The binder covers a patch on a Lactobacillaceae dUTPase where several helices and a connecting loop present a mix of hydrophobic and charged side chains. It is a helical minibinder of 81 residues. All structures and binding outcomes here are predictions from modelled interfaces, not measurements.

Target sequence: MLDITKMLHQIIDLELKIDDEKELMIGPETRKQTIFVDLDISLSNMAEAAGWYKVVNPREADKEDLLKSYVQSVALLLLYSAKMQWTHLVVLDDQAWQRITNAKSSTKLADLNKSYLAIKHFLSDAYFNHQQESFRHAWHLLLKMGISDWQLTPDQISSAYQAMINQY

Starting binder: SREADIEILVGMSADDAERVLSKAVGGNELLALDYLPIVRFLASGKRDKAREFARIYLAEAEPQIARNTLAEIRRYGRLNS

Co-folded model of the target and the binder:
Amino acid sequence: MLDITKMLHQIIDLELKIDDEKELMIGPETRKQTIFVDLDISLSNMAEAAGWYKVVNPREADKEDLLKSYVQSVALLLLYSAKMQWTHLVVLDDQAWQRITNAKSSTKLADLNKSYLAIKHFLSDAYFNHQQESFRHAWHLLLKMGISDWQLTPDQISSAYQAMINQY
Amino acid sequence: SREADIEILVGMSADDAERVLSKAVGGNELLALDYLPIVRFLASGKRDKAREFARIYLAEAEPQIARNTLAEIRRYGRLNS
Repeated sequence: MLDITKMLHQIIDLELKIDDEKELMIGPETRKQTIFVDLDISLSNMAEAAGWYKVVNPREADKEDLLKSYVQSVALLLLYSAKMQWTHLVVLDDQAWQRITNAKSSTKLADLNKSYLAIKHFLSDAYFNHQQESFRHAWHLLLKMGISDWQLTPDQISSAYQAMINQY
Repeated sequence: SREADIEILVGMSADDAERVLSKAVGGNELLALDYLPIVRFLASGKRDKAREFARIYLAEAEPQIARNTLAEIRRYGRLNS
């Protein structure tokens, strides 16, 4: 199981370090919006790396790039939860973890399209309508896609996440 | 007033700011992450930058969160006076 609490602390500490080093003057609402835009772009990069939607010029997924963009998306989602004071929505108990790991895997174009579009929909609903349960659904879908659909292991995710944190 | 609120936000001593930072980073405590840049500037002796950020903070922060932050900082002042 992923240690979400550790990962939360790591991305929060990283943001604080960068802000201090660069003396950033970003207000709290602008910061939330900037994180959301960054997350939206990161999810698009993740889809580009996974490549399932490329029916005109099909290409195999670049597993290394997928893992990197996936953990970037995870980190930004966790950071956003902290800024919204919604960290209780992202911490997993054993029951939630089992539901995610037991979810039916799919590589079908239609299923991956629906999951990706649902993530975008639920994040927008969380942002515009302050809907906590939508944010929780987006989080669980992101985990399901990574762990179940793309077969990224907890060890792969944790190692790539740590490597991303250590770059700064 | 806005100016009075700014002076409350930046009124913490560098020693108290360092103490607050060490508690915020070292545990699972939920803190108002949005005002921590003010505390970091104060701990580093950069009071002018802390004041600049306090203006930005008050312009953007959700009003109830800002009121809670101001109340929290006043409590630190009383406890350390």

At the outset, the binder's third helix lies against target Ile12, Leu16 and Asp20, and its fourth follows the target from Glu23 to Thr30. Each mutant is built on and compared with the baseline, the best design so far. All substitutions are in the binder.

## Mutant 1

Should the binder carry Glu18→Asp, its affinity is predicted to rise sharply. Neither side chain at this helix 2 position makes lasting contact with the target, so the effect is presumably indirect. Elsewhere, binder Val25 and Leu30 gain packing against target Asp13 and Leu8, respectively, and binder Asp34 forms a salt bridge with target Lys32, while binder Phe53 leaves target Ile26. This mutant becomes the baseline.

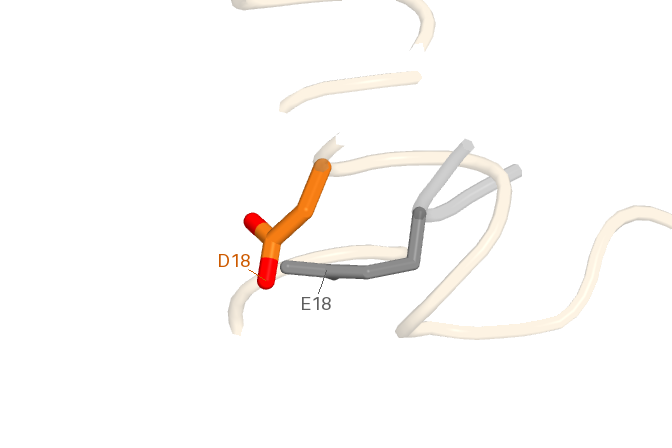
Glu18→Asp, with the old side chain gray and the new one orange; target residues, blue in these close-ups, are too distant to appear. These views use one predicted model apiece and draw its polar contacts as dashes; some don't hold up in repeat predictions, and the text doesn't count them.

## Mutant 2

The Gly27→Asp/Glu52→Gln/Ile56→Ala mutant is expected to bind far less tightly than the baseline, and it cannot be placed reliably on the target. In the baseline, the backbone of loop residue Gly27 hydrogen-bonds to target His9, while Glu52 and Ile56 in helix 4 rest on target Met25. Stiffening the loop or uncovering the methionine could each contribute.

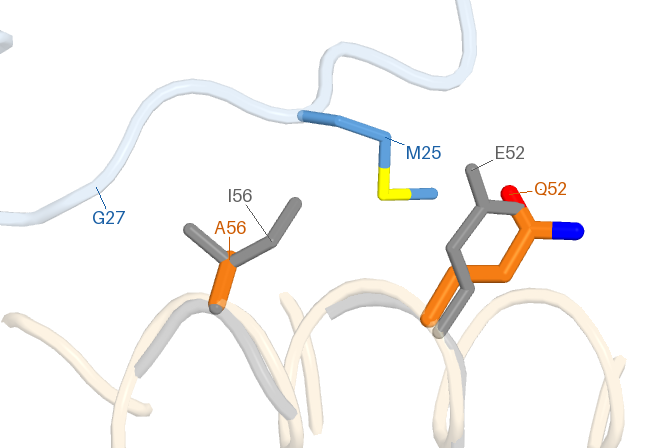
Ile56→Ala and Glu52→Gln laid onto the baseline pose, beside target Met25 and Gly27.

## Mutant 3

After Val25→Ala/Glu60→Phe/Ala61→Ile, the modelled binder holds on far more loosely, with no dependable binding mode. Val25 ordinarily touches target Asp13, and Ala61 has no regular partner. Glu60, at the end of helix 4, hydrogen-bonds to target Thr30 and to the backbone of target Glu29 and Thr30. Phenylalanine cannot make these bonds, although its effect is not isolated here.

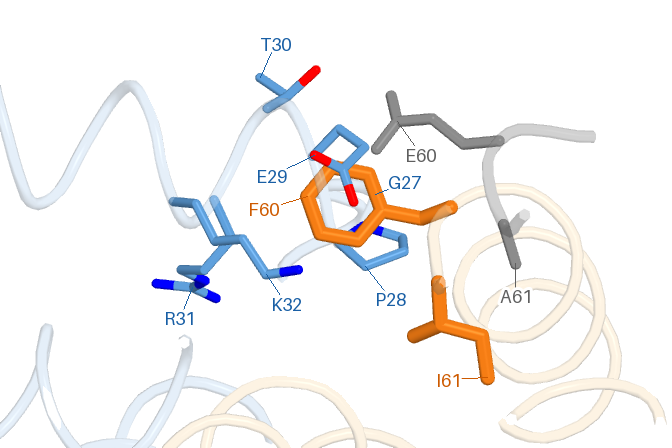
Glu60→Phe and Ala61→Ile laid onto the baseline pose, near target Gly27 through Lys32.

## Mutant 4

Predicted affinity after Asp34→Ala/Arg40→Lys/Ser44→Gln stands far below the baseline's, and the complex is uncertain. All three positions lie in helix 3. In the baseline, Asp34 pairs with target Lys32, Arg40 lies along target Leu16 and Lys17 and pairs with Asp20, and Ser44 hydrogen-bonds to that same aspartate. The mutant may suffer from removing one charge pair while reshaping two partners of Asp20.

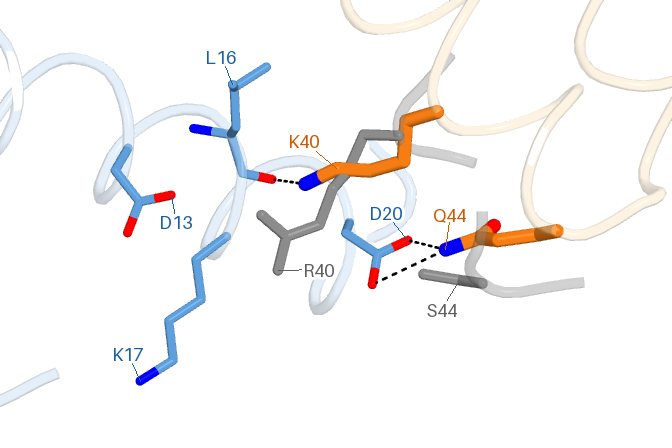
Arg40→Lys and Ser44→Gln with target Asp13, Leu16, Lys17 and Asp20.

## Mutant 5

If Glu29→Leu were made, binding would probably be compromised, according to the model. This helix 3 position engages the target in neither form. Nearby, binder Leu30 loses target Thr5 and Leu8, and binder Gly27 loses its bond to target His9. New packing of binder Leu33 on target Ile12 and Ala82, and binder Phe53 on target Ile26, apparently does not compensate.

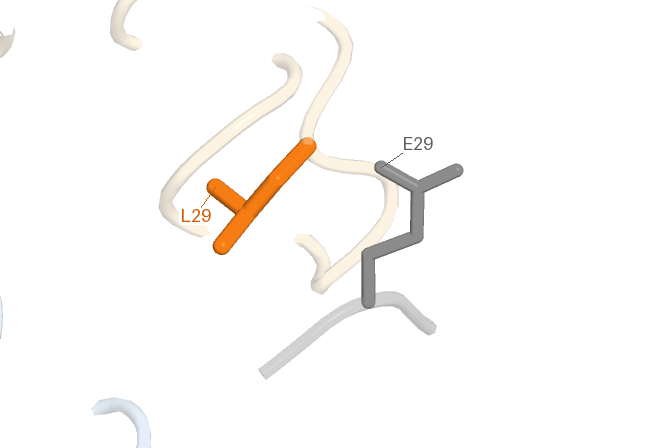
Glu29→Leu, with the old binder laid onto the new pose and no target residue near enough to draw.

## Mutant 6

Should the binder carry Glu60→Met, its computed affinity falls steeply, and no trustworthy complex emerges. Methionine has similar reach to glutamate and might still lie against target Gly27 and Pro28, but it lacks the carboxylate. Because this substitution stands alone, it suggests that the hydrogen bonds to target Glu29 and Thr30 are a major anchor.

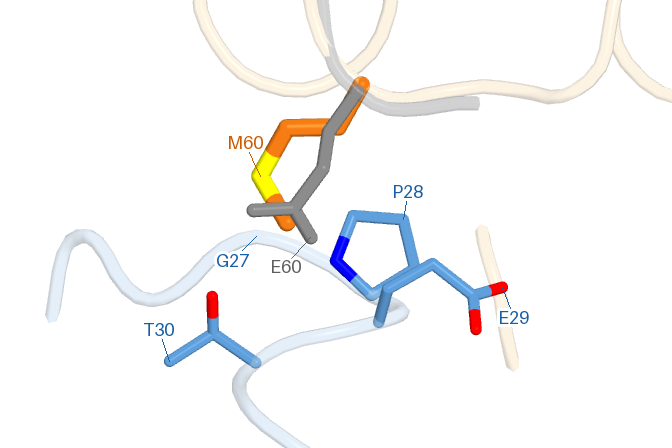
Glu60→Met laid onto the baseline pose, facing target Gly27, Pro28, Glu29 and Thr30.

## Mutant 7

The Glu52→Asp/Tyr57→His/Glu60→Lys mutant is predicted to bind much less tightly than the baseline, and its placement is unresolved. It shortens the side chains that cover target Met25 and Pro28, at positions 52 and 57 respectively. Lysine at 60 also cannot accept hydrogen bonds from backbone amides, a plausible liability even with the acidic target Glu29 nearby.

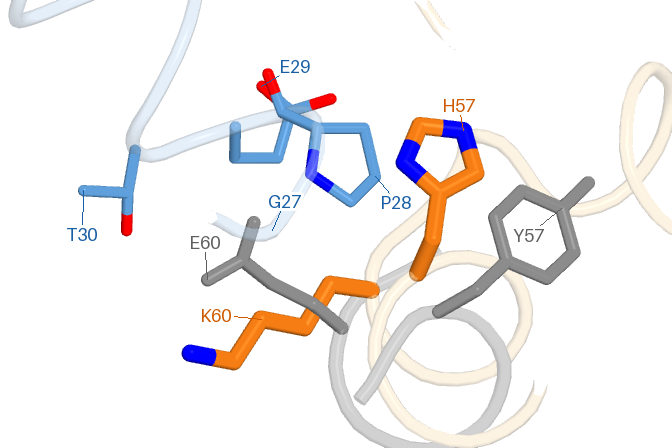
Glu60→Lys and Tyr57→His laid onto the baseline pose, alongside target Gly27 through Thr30.

## Mutant 8

After Lys46→Arg, the binder is expected to hold on more loosely than the baseline does. Arginine at this loop position keeps the salt bridges to target Asp20 and Glu23 but loses the hydrogen bond to the Asp20 backbone. Binder Asp34, Pro37 and Arg40 also part from target Lys32, Leu16 and Lys17, respectively, though binder Phe53 reaches target Ile26. The broader guanidinium group may fit less well despite its matching charge.

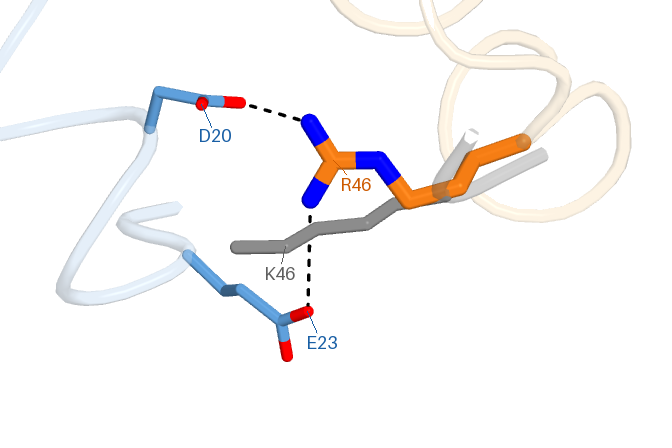
Lys46→Arg with target Asp20 and Glu23.

## Mutant 9

Modelled affinity after Leu30→Asp/Phe41→Tyr/Lys46→Asn stands far below that of the baseline, and the binder changes position. Leu30 contacts target Thr5, Leu8, His9 and Thr87, whereas aspartate only grazes Ala82, Gln85 and Thr87. Of the target residues under Phe41 (Asp19, Asp20, Glu23 and Met25), tyrosine retains just Met25. Asparagine at 46 gives up both salt bridges. Lost hydrophobic cover and lost charge pairing may both matter.

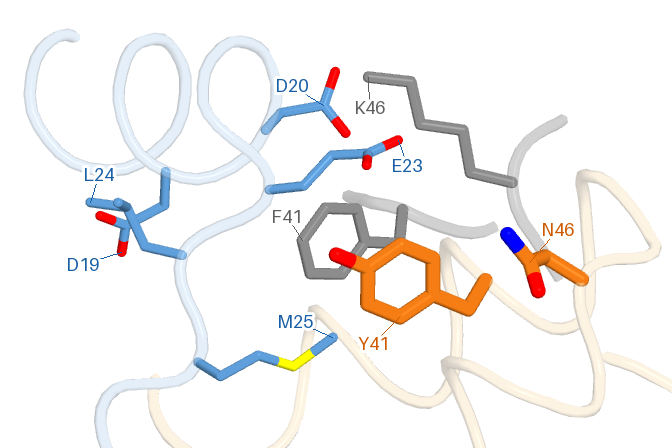
Phe41→Tyr and Lys46→Asn near target Asp19, Asp20, Glu23, Leu24 and Met25.

## Mutant 10

If Phe41→Met/Phe53→Val/Ile56→Leu were made, predicted binding would be impaired. Methionine at 41 keeps only target Glu23. Val53 and Leu56 still touch target Met25, and Leu56 adds Ile26, but binder Gly27 and Leu30 lose target His9 and Leu8. Aliphatic side chains may preserve part of the packing without fully replacing two aromatic rings.

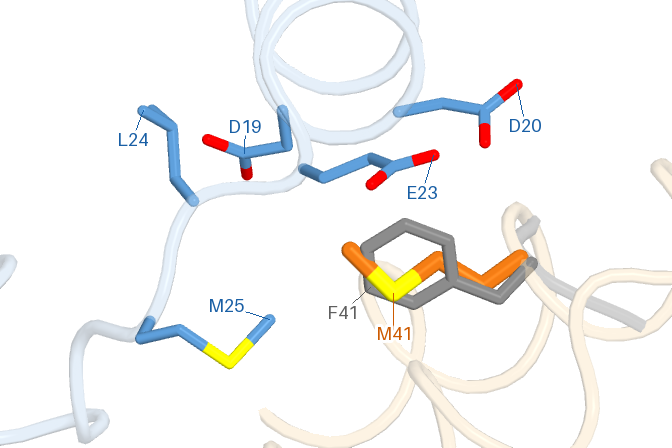
Phe41→Met near target Asp19, Asp20, Glu23, Leu24 and Met25.

## Mutant 11

Should the binder carry Asp18→Asn/Ser44→Ala/Thr69→Val, its affinity is expected to drop greatly, and its position on the target becomes doubtful. Only Ser44 has a regular target contact in the baseline, a hydrogen bond to Asp20 that alanine cannot make. However, mutant 1 shows that position 18 can matter from a distance, so the cause remains open.

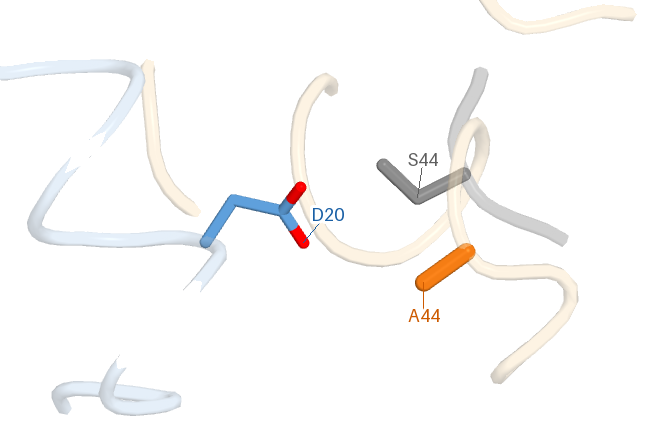
Ser44→Ala laid onto the baseline pose, opposite target Asp20.

## Mutant 12

Taken alone, Val25→Thr may well give weaker binding than the baseline, the model indicates. Threonine resembles valine in shape but exchanges a methyl for a hydroxyl. The contact from this helix 2 position to target Asp13 disappears, as does that between binder Phe41 and target Asp20. A nonpolar side chain seems to suit this edge better.

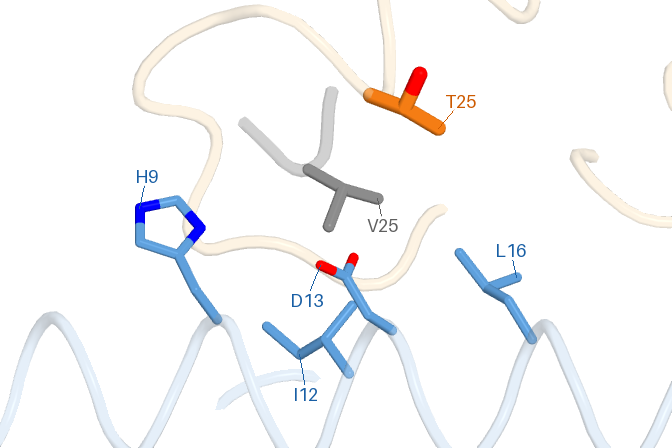
Val25→Thr near target His9, Ile12, Asp13 and Leu16.

## Mutant 13

After Glu29→Tyr/Ala32→Arg/Glu60→Ile, the predicted hold is far looser than the baseline's, with no credible complex. Glu29 has no lasting target partner, but Ala32 nestles against target Ile12, Ala82 and Lys83, where arginine could be too large and too positive. Isoleucine also removes the hydrogen-bonding group at 60, which alone might account for the result.

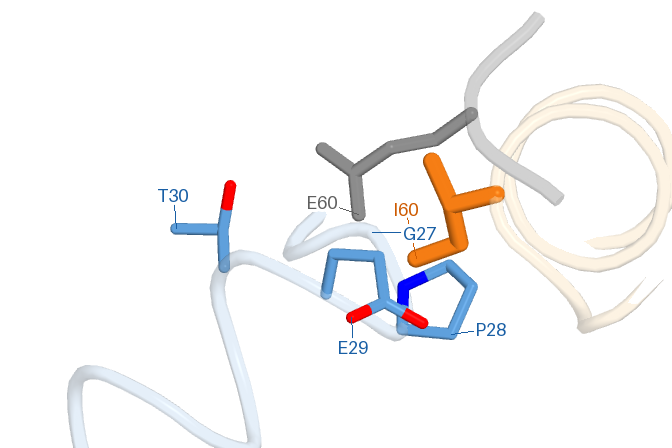
Glu60→Ile laid onto the baseline pose, next to target Gly27 through Thr30.

## Mutant 14

Computed affinity after Val25→Ala/Arg40→Lys/Glu60→Leu stands far below the baseline's, again without a reliable placement. Alanine shortens the side chain facing target Asp13, and lysine offers target Asp20 fewer hydrogen-bond donors than arginine. Leucine cannot bond to target Glu29 or Thr30, consistent with the other replacements of Glu60.

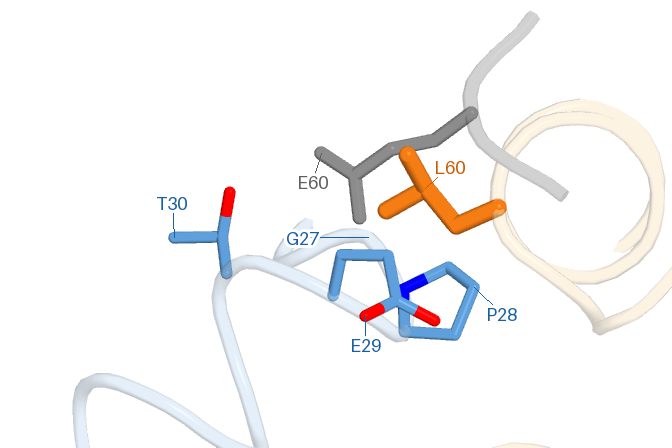
Glu60→Leu laid onto the baseline pose, by target Gly27 through Thr30.

## Mutant 15

If Tyr35→Asn/Ala59→Ser/Tyr76→Phe were made, binding is predicted to be greatly improved. These positions, in helices 3, 4 and 5, make no persistent target contact before or after. The binder nevertheless shifts: its Asn28 hydrogen-bonds to target Gln85, and its Leu30 and Leu31 settle against that residue. Contacts of binder Val25, Gly27 and Leu30 with target Asp13, His9 and Thr5 are lost. The substitutions may act through the binder's own packing, but none can be credited individually. This mutant becomes the baseline.

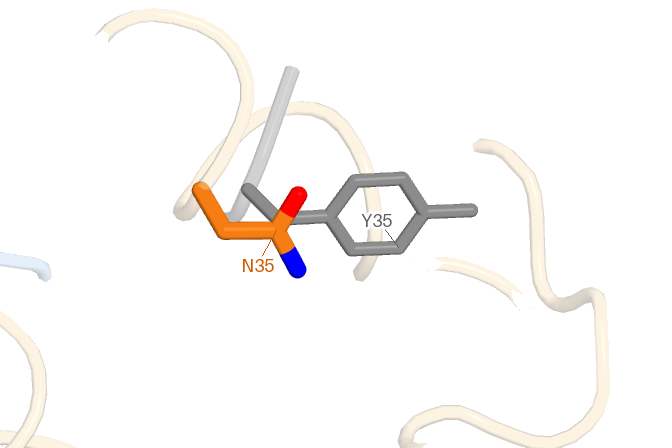
Tyr35→Asn, with no target residue close enough to be shown.

## Mutant 16

Should the binder carry Phe53→Ser, its predicted affinity falls far below the new baseline's, and no convincing complex is found. Phe53 projects from helix 4 onto target Met25 and Ile26. A small polar serine would likely leave that hydrophobic patch uncovered and might also loosen the binder's own packing.

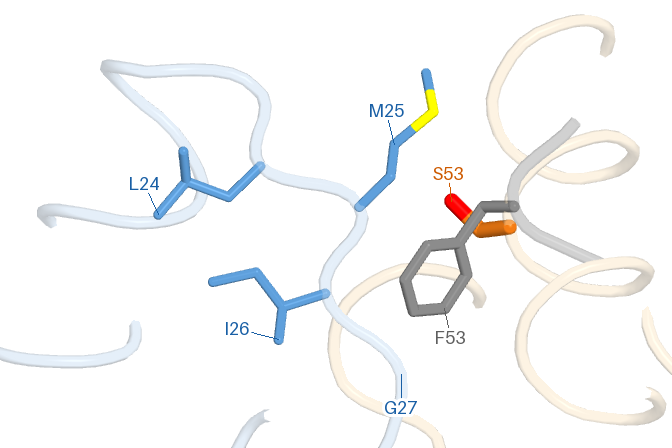
Phe53→Ser beside target Leu24, Met25, Ile26 and Gly27.

## Overall design

The best design is mutant 15, which carries Glu18→Asp/Tyr35→Asn/Ala59→Ser/Tyr76→Phe. Its interface is modelled with confidence, and its predicted binding is far stronger than that of the starting binder.

Final binder: SREADIEILVGMSADDADRVLSKAVGGNELLALDNLPIVRFLASGKRDKAREFARIYLSEAEPQIARNTLAEIRRFGRLNS

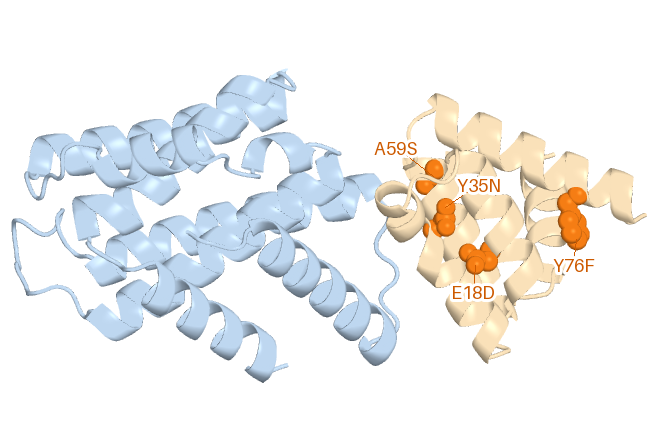
The final complex, with the target pale blue, the binder pale orange and side chains that differ from the start as orange spheres.

## What the target wants

The predictions favor glutamate at binder position 60, hydrogen-bonded to target Thr30 and the Glu29 backbone. They also favor broad hydrophobic cover over target Met25, Ile26 and Pro28, supplied by binder Phe41, Phe53, Ile56 and Tyr57. The acidic stretch at target Asp20 and Glu23 is met by binder Arg40, Lys46 and Lys49, with lysine preferred to arginine at 46. Binder Leu33 covers target Leu16, and binder Asn28, Leu30 and Leu31 close around target Gln85.

Single substitutions argue against methionine at 60, serine at 53, leucine at 29 and threonine at 25, the last two in the earlier pose. Combined substitutions suggest, less firmly, avoiding charged residues at 30 and 32. Both predicted gains come from positions without steady target contact, so the predictions favor preserving the anchoring side chains while varying the scaffold around them.